Student: What are we starting from, and how does it sit? The target is an IrrE N-terminal-like domain-containing protein from Spirochaetia, possibly just one domain of it: MPVIDREYINELAEHISESLDLSIPVSLEQVVTKLGGELSRQKLPESVDAIIYKMGDAFQIVISEDSKAGNRDRFSIAHELGHLFLHMGYLIDPEKWASTPEYKDSVYLRYGYSEEEFEANEFAAALLMPRSAYAAAVEKYTVAGRCDVAKLADHFQVSKKAALIRGRWLGIFRWQ

The starting binder is a nanobody: EVQLVESGGGLVQAGGSLRLSCVASGITISKDILAWYRQPPGNERDWVATILGGLTNYADSVKGRFTVSRDNAKNTLYLQMNSLEPEDTATYYCWDQTRKIWGQGTLVTVSS

A model of the two together, with the target as the first chain:
């Protein structure tokens, strides 16, 4: 279970989205650029889809060259942005940011912490599928009490699995 | 003509309170990441507090004593400072992180 309150994560993602004037579907390239970071594609260690690291007072997100799924890449970038804000304190907690080590010192250790990974996943979902926009889209794509999850997922440019999980955690869909 | 103008500084006894204001003009700050910084005499600028929407973060040295807030209708950022200590003596600056704009500062002096 996440250590950071789920409500806090959703509020943070919503306020970041408002601060950057983001629209649905979210352009992750635009988000990274507006935040002063860089996005690139490089060869990464086996089973690593993406990484983020501190680079001076800025950051870089690197996506694996081996990733070919566009919606998976989008979620992976948003996941790393979750680490940026929640676990590195970028722009919102300068003391935490100052204490965050550069890439070479800590990247593999960060990926081993399951609670932080759940928090980063929640942030990614909240950024790509904000609560109010998600609720409105569910209402739009529900006919005779049944939601067209494919249209819902396409609306946000996420996988069906990500869209379903979001609805379950928000209490809109049942866990099954 | 974009400006951030701080006010409310002055001389106060230890244990006292002050409220600082930062009025923005030429921009609307309601969606911005905003912060207070302070520069003690002869020292570098230190972070004090950040506000984004309703979310706030504080430096450890002021946590529990200072409260940052925003009034969107007045386009104003506030810092309520309670239980002031002599080490809180500094020039206080508001900072719009989103737009990279500093205010001109307001001096707070805490006497023992």
């Amino acid at each position: 279970m996440p250590v950071i309150d789920r409500e806090y994560i959703n509020e943070l993602a919503e306020h970041i989205s408002e601060s950057l004037d983001l629209s649905i579907p979210v352009s992750l390239e635009q988000v990274v650029t507006k935040l002063g970071g860089e996005l690139s594609r490089q060869k990464l260690p086996e089973s690593v889809d993406a990484i983020i690291y501190k680079m001076g007072d800025a950051f870089q997100i690197v996506i694996s060259e081996d990733s070919k799924a566009g919606n998976r890449d989008r979620f992976s970038i948003a996941h790393e942005l979750g680490h940026l804000f929640l676990h590195m304190g970028y722009l919102i907690d300068p003391e935490k940011w100052a204490s965050t080590p550069e890439y070479k010192d800590s990247v593999y250790l960060r990926y081993g912490y399951s609670e932080e990974e759940f928090e980063a996943n929640e942030f990614a979902a909240a950024l790509l599928m904000p609560r109010s926009a998600y609720a409105a889209a569910v209402e739009k794509y529900t006919v005779a009490g049944r939601c067209d999850v494919a249209k819902l997922a396409d609306h946000f440019q996420v996988s069906k699995k990500a869209a379903l999980i979001r609805g379950r955690w928000l209490g809109i869909f049942r866990w099954q | 003509e974009v400006q951030l103008v701080e006010s409310g500084g002055g001389l106060v006894q230890a244990g006292g309170s002050l409220r600082l204001s930062c009025v923005a003009s030429g921009i609307t700050i309601s969606k911005d990441i905003l912060a207070w910084y302070r520069q003690p005499p002869g020292n570098e600028r230190d972070w004090v507090a950040t506000i984004l929407g309703g979310l706030t973060n504080y430096a450890d040295s002021v946590k529990g004593r200072f409260t940052v807030s925003r009034d969107n209708a007045k386009n104003t950022l506030y810092l309520q400072m309670n239980s002031l200590e002599p080490e809180d003596t500094a020039t206080y600056y508001c900072w719009d992180q989103t737009r990279k704009i500093w205010g001109q500062g307001t001096l707070v002096t805490v006497s023992s």

Tutor: The structures and binding effects here are all computed, and none of these binders has been made or tested. Numbering runs sequentially along each chain, without an antibody scheme.

The binder's L52 and L55, in CDR2, lie against a target helix, L52 on H15 and I16, and L55 on Y8, E11, L12 and H15. In CDR1, K31 rests on target E18. Its backbone hydrogen-bonds to target S19, as does T98 in CDR3.

Along a target loop, binder I33 and Q97 meet L91, binder T50 meets I92, and binder N57 hydrogen-bonds to the I92 backbone. Framework W47 covers target D93, P94 and E95. Binder D60 makes a backbone hydrogen bond with E95, despite their like charges.

Student: True or false: a candidate with Q97->E would outperform the starting binder.

Tutor: True, it is predicted to bind better and becomes the current lead. Glutamate keeps glutamine's length and its contact with target L91, while binder N57 gains packing against target I92. The contacts don't show why the charge would help.

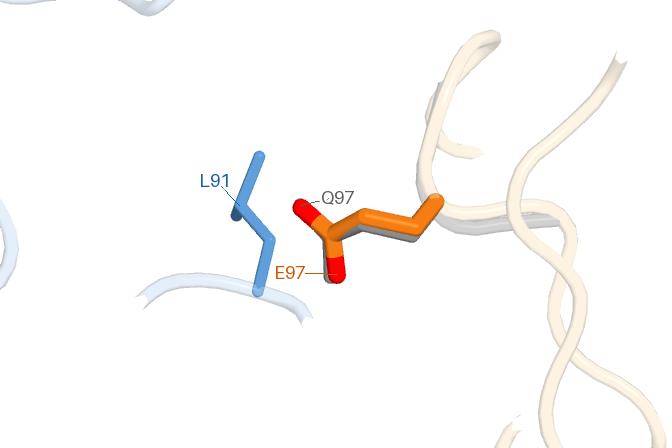
Q97->E beside target L91, with the old side chain gray, the new one orange and the target blue. In every panel, a dashed line is a polar contact in that particular model; the discussion ignores those that don't recur across predictions.

Student: Does E97->N weaken the binder's hold?

Tutor: Yes, the predicted hold is reduced, so E97 stays. Asparagine only grazes target L91. It is a carbon shorter than glutamate and glutamine, which both rest against that leucine, so reach probably matters.

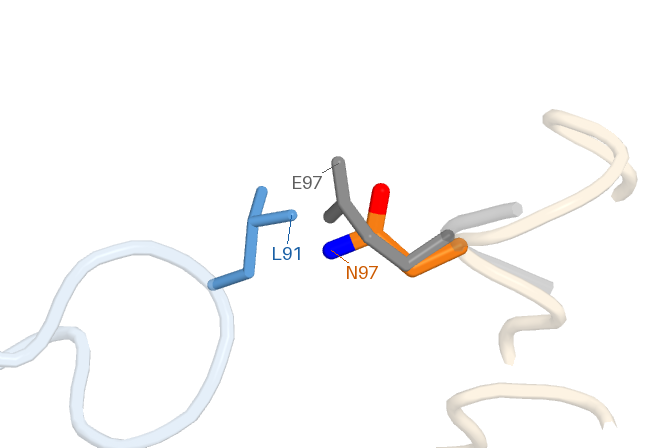
E97->N beside target L91.

Student: Verdict on D32->E?

Tutor: Strongly detrimental in the prediction. Binder D32 brushes target S19, whereas glutamate finds no lasting contact, and binder N57 loses its packing on target I92. The charge is unchanged, so the extra length may fit CDR1 poorly.

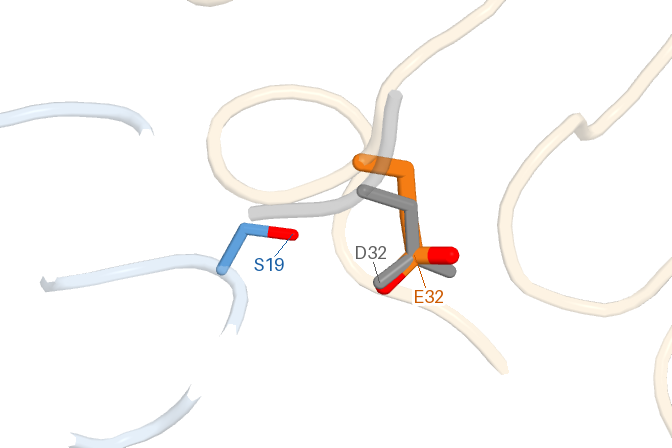
D32->E near target S19.

Student: Good or bad for binding: T28->S?

Tutor: Neither, as modelled, and the current lead keeps T28. This CDR1 position has no stable contact with the target before or after losing its methyl group.

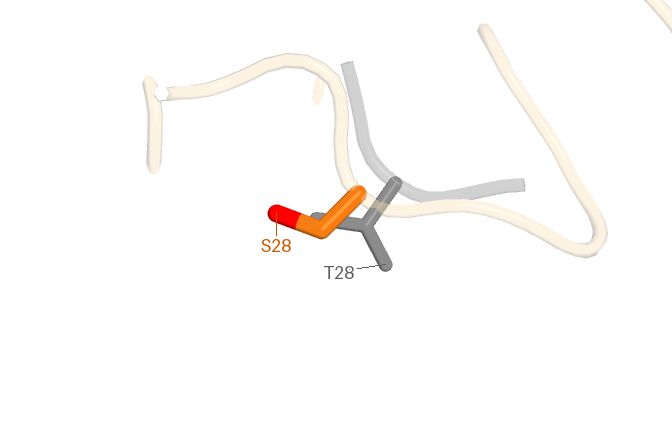
T28->S, with no target residue near enough to draw.

Student: True or false: N57->L would beat the current lead.

Tutor: False, it is expected to bind far worse. N57 hydrogen-bonds to the backbone of target I92 and nestles against that residue, while the leucine candidate cannot be placed reliably. Leucine is similar in size but has no polar group, which suggests that the hydrogen bond is an anchor.

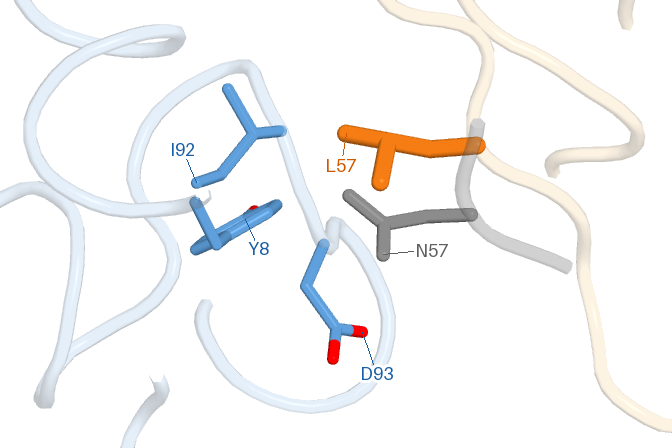
N57->L with target Y8, I92 and D93.

Student: Do L52->R and A59->D together loosen the hold?

Tutor: Yes, the predicted hold falls sharply, and the binder's placement becomes uncertain. In the current lead, L52 lies on target H15 and I16, and A59 skims target E95. Arginine may put bulk and charge into a largely nonpolar contact, and aspartate may repel E95, but neither edit can be blamed alone.

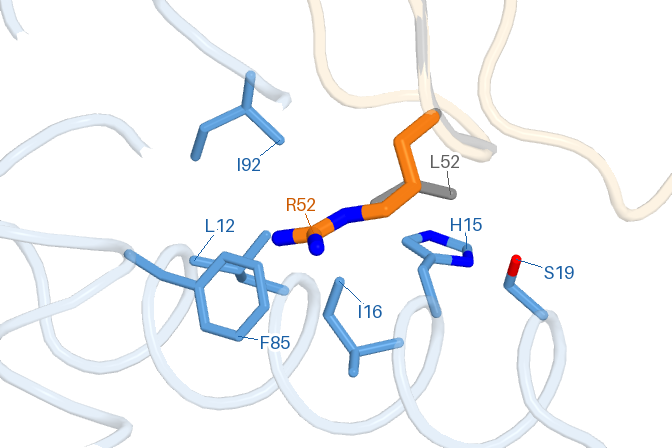
L52->R laid onto the earlier design's pose, among target L12, H15, I16, S19, F85 and I92.

Student: What is the verdict on G53->L?

Tutor: Very detrimental to computed binding. This CDR2 glycine hardly reaches target H15, while leucine presses against both H15 and E18. The added contact doesn't explain the loss. Perhaps the loop needs glycine's small size or backbone freedom.

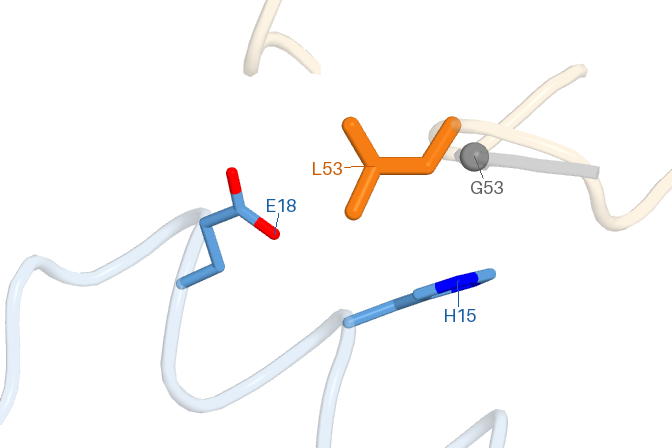
G53->L beside target H15 and E18.

Student: Is L55->K good or bad for binding?

Tutor: Bad, by prediction. Leucine spans target Y8, E11, L12 and H15, but lysine keeps only Y8. Binder L52 shifts from target I16 to L12, and binder N57 stops packing on target I92, though binder T98 gains packing on target S19. A branched, nonpolar side chain seems to suit this helix face better than a flexible, charged one.

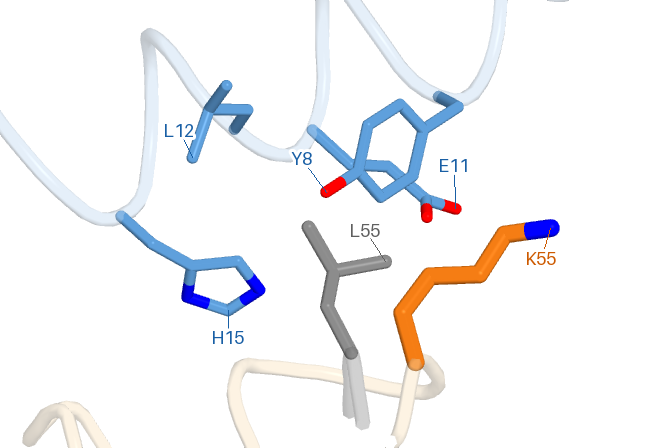
L55->K with target Y8, E11, L12 and H15.

Student: True or false: G54->S would outperform the current lead.

Tutor: True, predicted binding improves, and the current lead now carries S54 with E97. Glycine only brushes target H15, whereas serine hydrogen-bonds to target E11. That new polar link plausibly outweighs the loss of binder N57's packing against target I92.

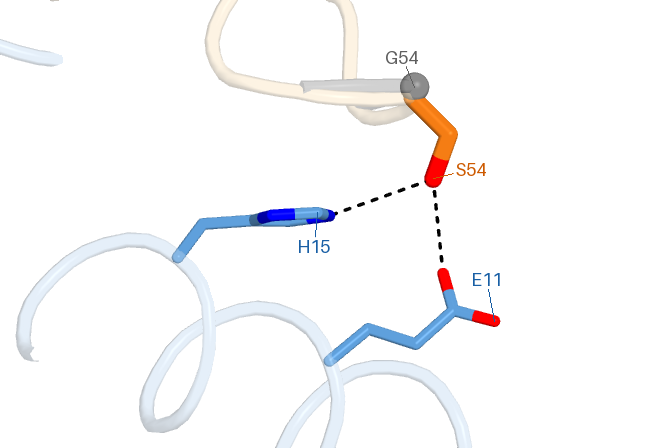
G54->S beside target E11 and H15.

Student: Does K31->E reduce the hold?

Tutor: Yes, the modelled hold weakens, so K31 stays. The backbone hydrogen bond to target S19 survives, and binder N57 regains packing on target I92, but the contact with target E18 goes. An acidic neighbor like E18 probably favors a long, positive side chain over another acid.

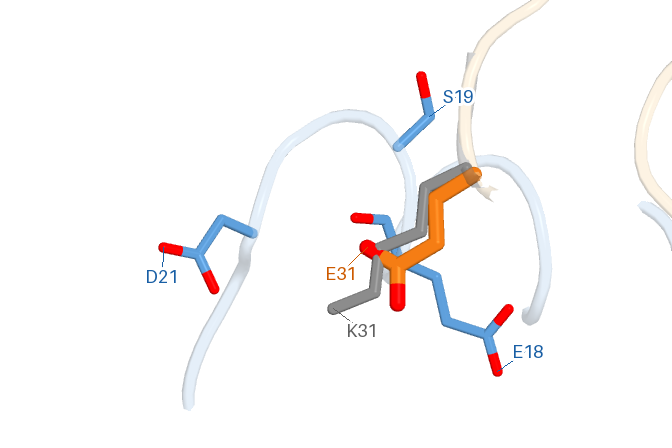
K31->E with target E18, S19 and D21.

Student: Verdict on K31->N with S54->I?

Tutor: Highly detrimental, as predicted. N31 keeps the backbone bond to target S19 but leaves target E18. Isoleucine has no hydroxyl to bond with target E11 and merely grazes it and H15. Binder L52 also comes off target I16. Either edit, or both, could be responsible.

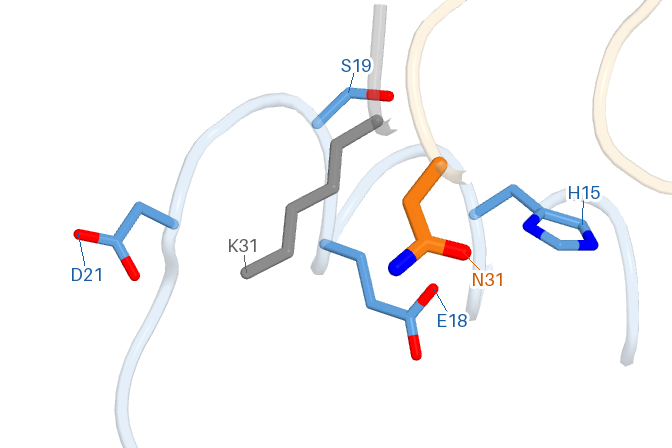
K31->N with target H15, E18, S19 and D21.

Student: Good or bad: S54->K with L55->M?

Tutor: Very bad for expected binding. K54 loses the bond to target E11 and finds no steady partner. M55 lies on target I4 and Y8, giving up E11, L12 and H15. Binder I33, L52 and T98 also lose their links to target L91, I16 and S19, respectively. Such scattered losses suggest that the pair of edits shifts the whole binder.

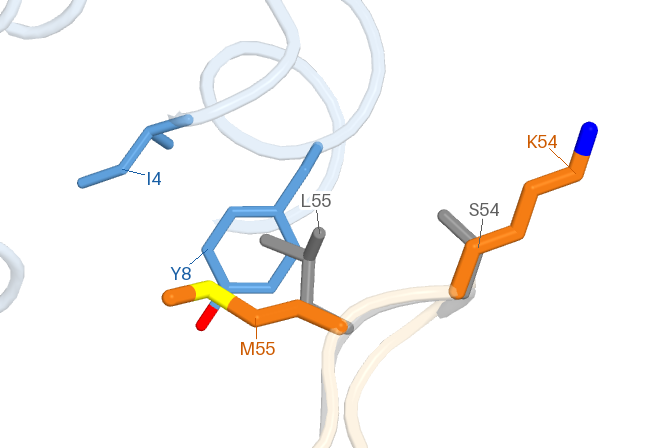
S54->K and L55->M near target I4 and Y8, with the old binder laid onto the new pose.

Student: True or false: G53->N would bind better than the current lead.

Tutor: False, it is predicted to fall far short. Asparagine turns a faint touch on target H15 into packing and a hydrogen bond, but binder S54 loses its bond to target E11. As with leucine, a side chain here may distort the loop.

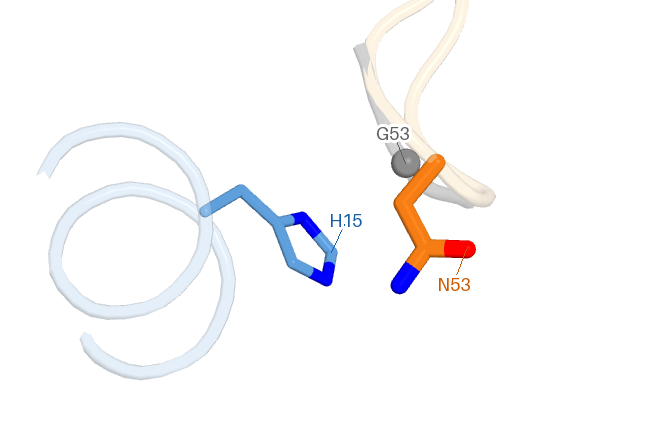
G53->N beside target H15.

Student: Does T28->S weaken the hold now that the current lead has S54?

Tutor: No, the computed hold is about the same, and T28 remains. Again, neither side chain has a settled contact with the target.

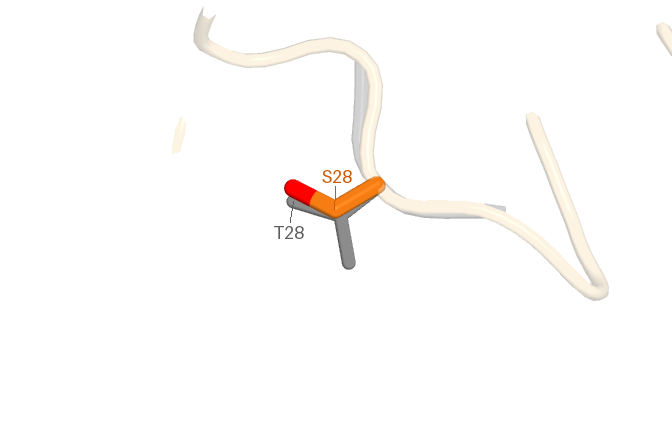
T28->S, with no target residue within drawing range.

Student: Verdict on S54->T with T98->L?

Tutor: Beneficial in the prediction, so both edits join the current lead. Position 54 trades its bond to target E11 for hydrogen bonds to target H15, including a backbone one. L98 gives up threonine's bond to target S19 and lightly touches target S19, L20, K34, L35 and L91. Binder W47 loses target D93, and binder T50 loses target I92. The H15 bonds may help, as may putting leucine near other leucines, but the credit can't be divided.

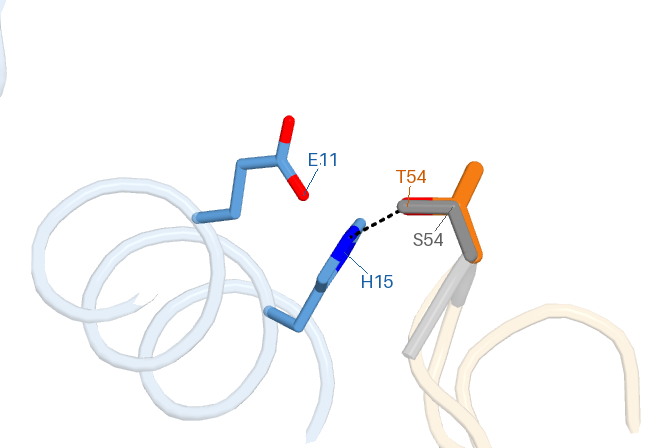
S54->T beside target E11 and H15.

Student: Good or bad for binding: I33->V with G53->P?

Tutor: Bad, by a large predicted margin, so the current lead stands. There, I33 rests on target L91 and G53 skims target H15, but this candidate has no dependable pose. Valine shortens the reach and proline restricts the backbone, so either could contribute.

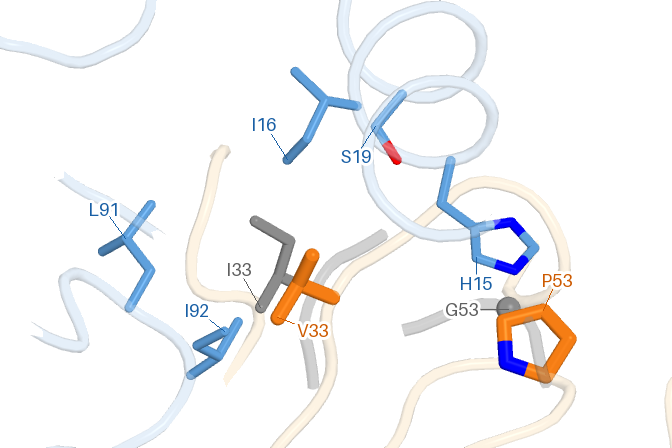
I33->V and G53->P with target H15, I16, S19, L91 and I92.

Student: Which design comes out best overall?

Tutor: The one carrying G54->T, Q97->E and T98->L relative to the start. It is predicted to bind far better than the starting design, with a confidently modelled interface: EVQLVESGGGLVQAGGSLRLSCVASGITISKDILAWYRQPPGNERDWVATILGTLTNYADSVKGRFTVSRDNAKNTLYLQMNSLEPEDTATYYCWDELRKIWGQGTLVTVSS

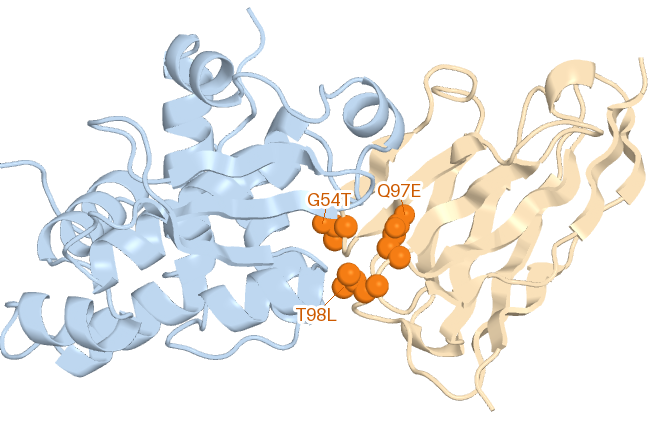
The final complex, with the target pale blue, the binder pale orange and the side chains that differ from the start as orange spheres.

Student: So what does this target want from a binder?

Tutor: The predictions favor leucines at binder positions 52 and 55 against the target helix from Y8 to I16. Between them, they favor glycine at 53 and a small hydroxyl side chain at 54 that can bond to target E11 or H15. In CDR1, they prefer lysine at 31 beside target E18, and the shorter acid, aspartate, at 32.

On the target's L91 to E95 stretch, they favor binder N57 bonding to the I92 backbone and binder E97 reaching L91, with binder I33 and W47 supplying further packing. Leucine at 98 is supported only together with T54.

They argue against enlarging G53, even when that adds contacts, and against a nonpolar replacement for N57, a lysine at 55, an acid at 31 or a shorter side chain at 97.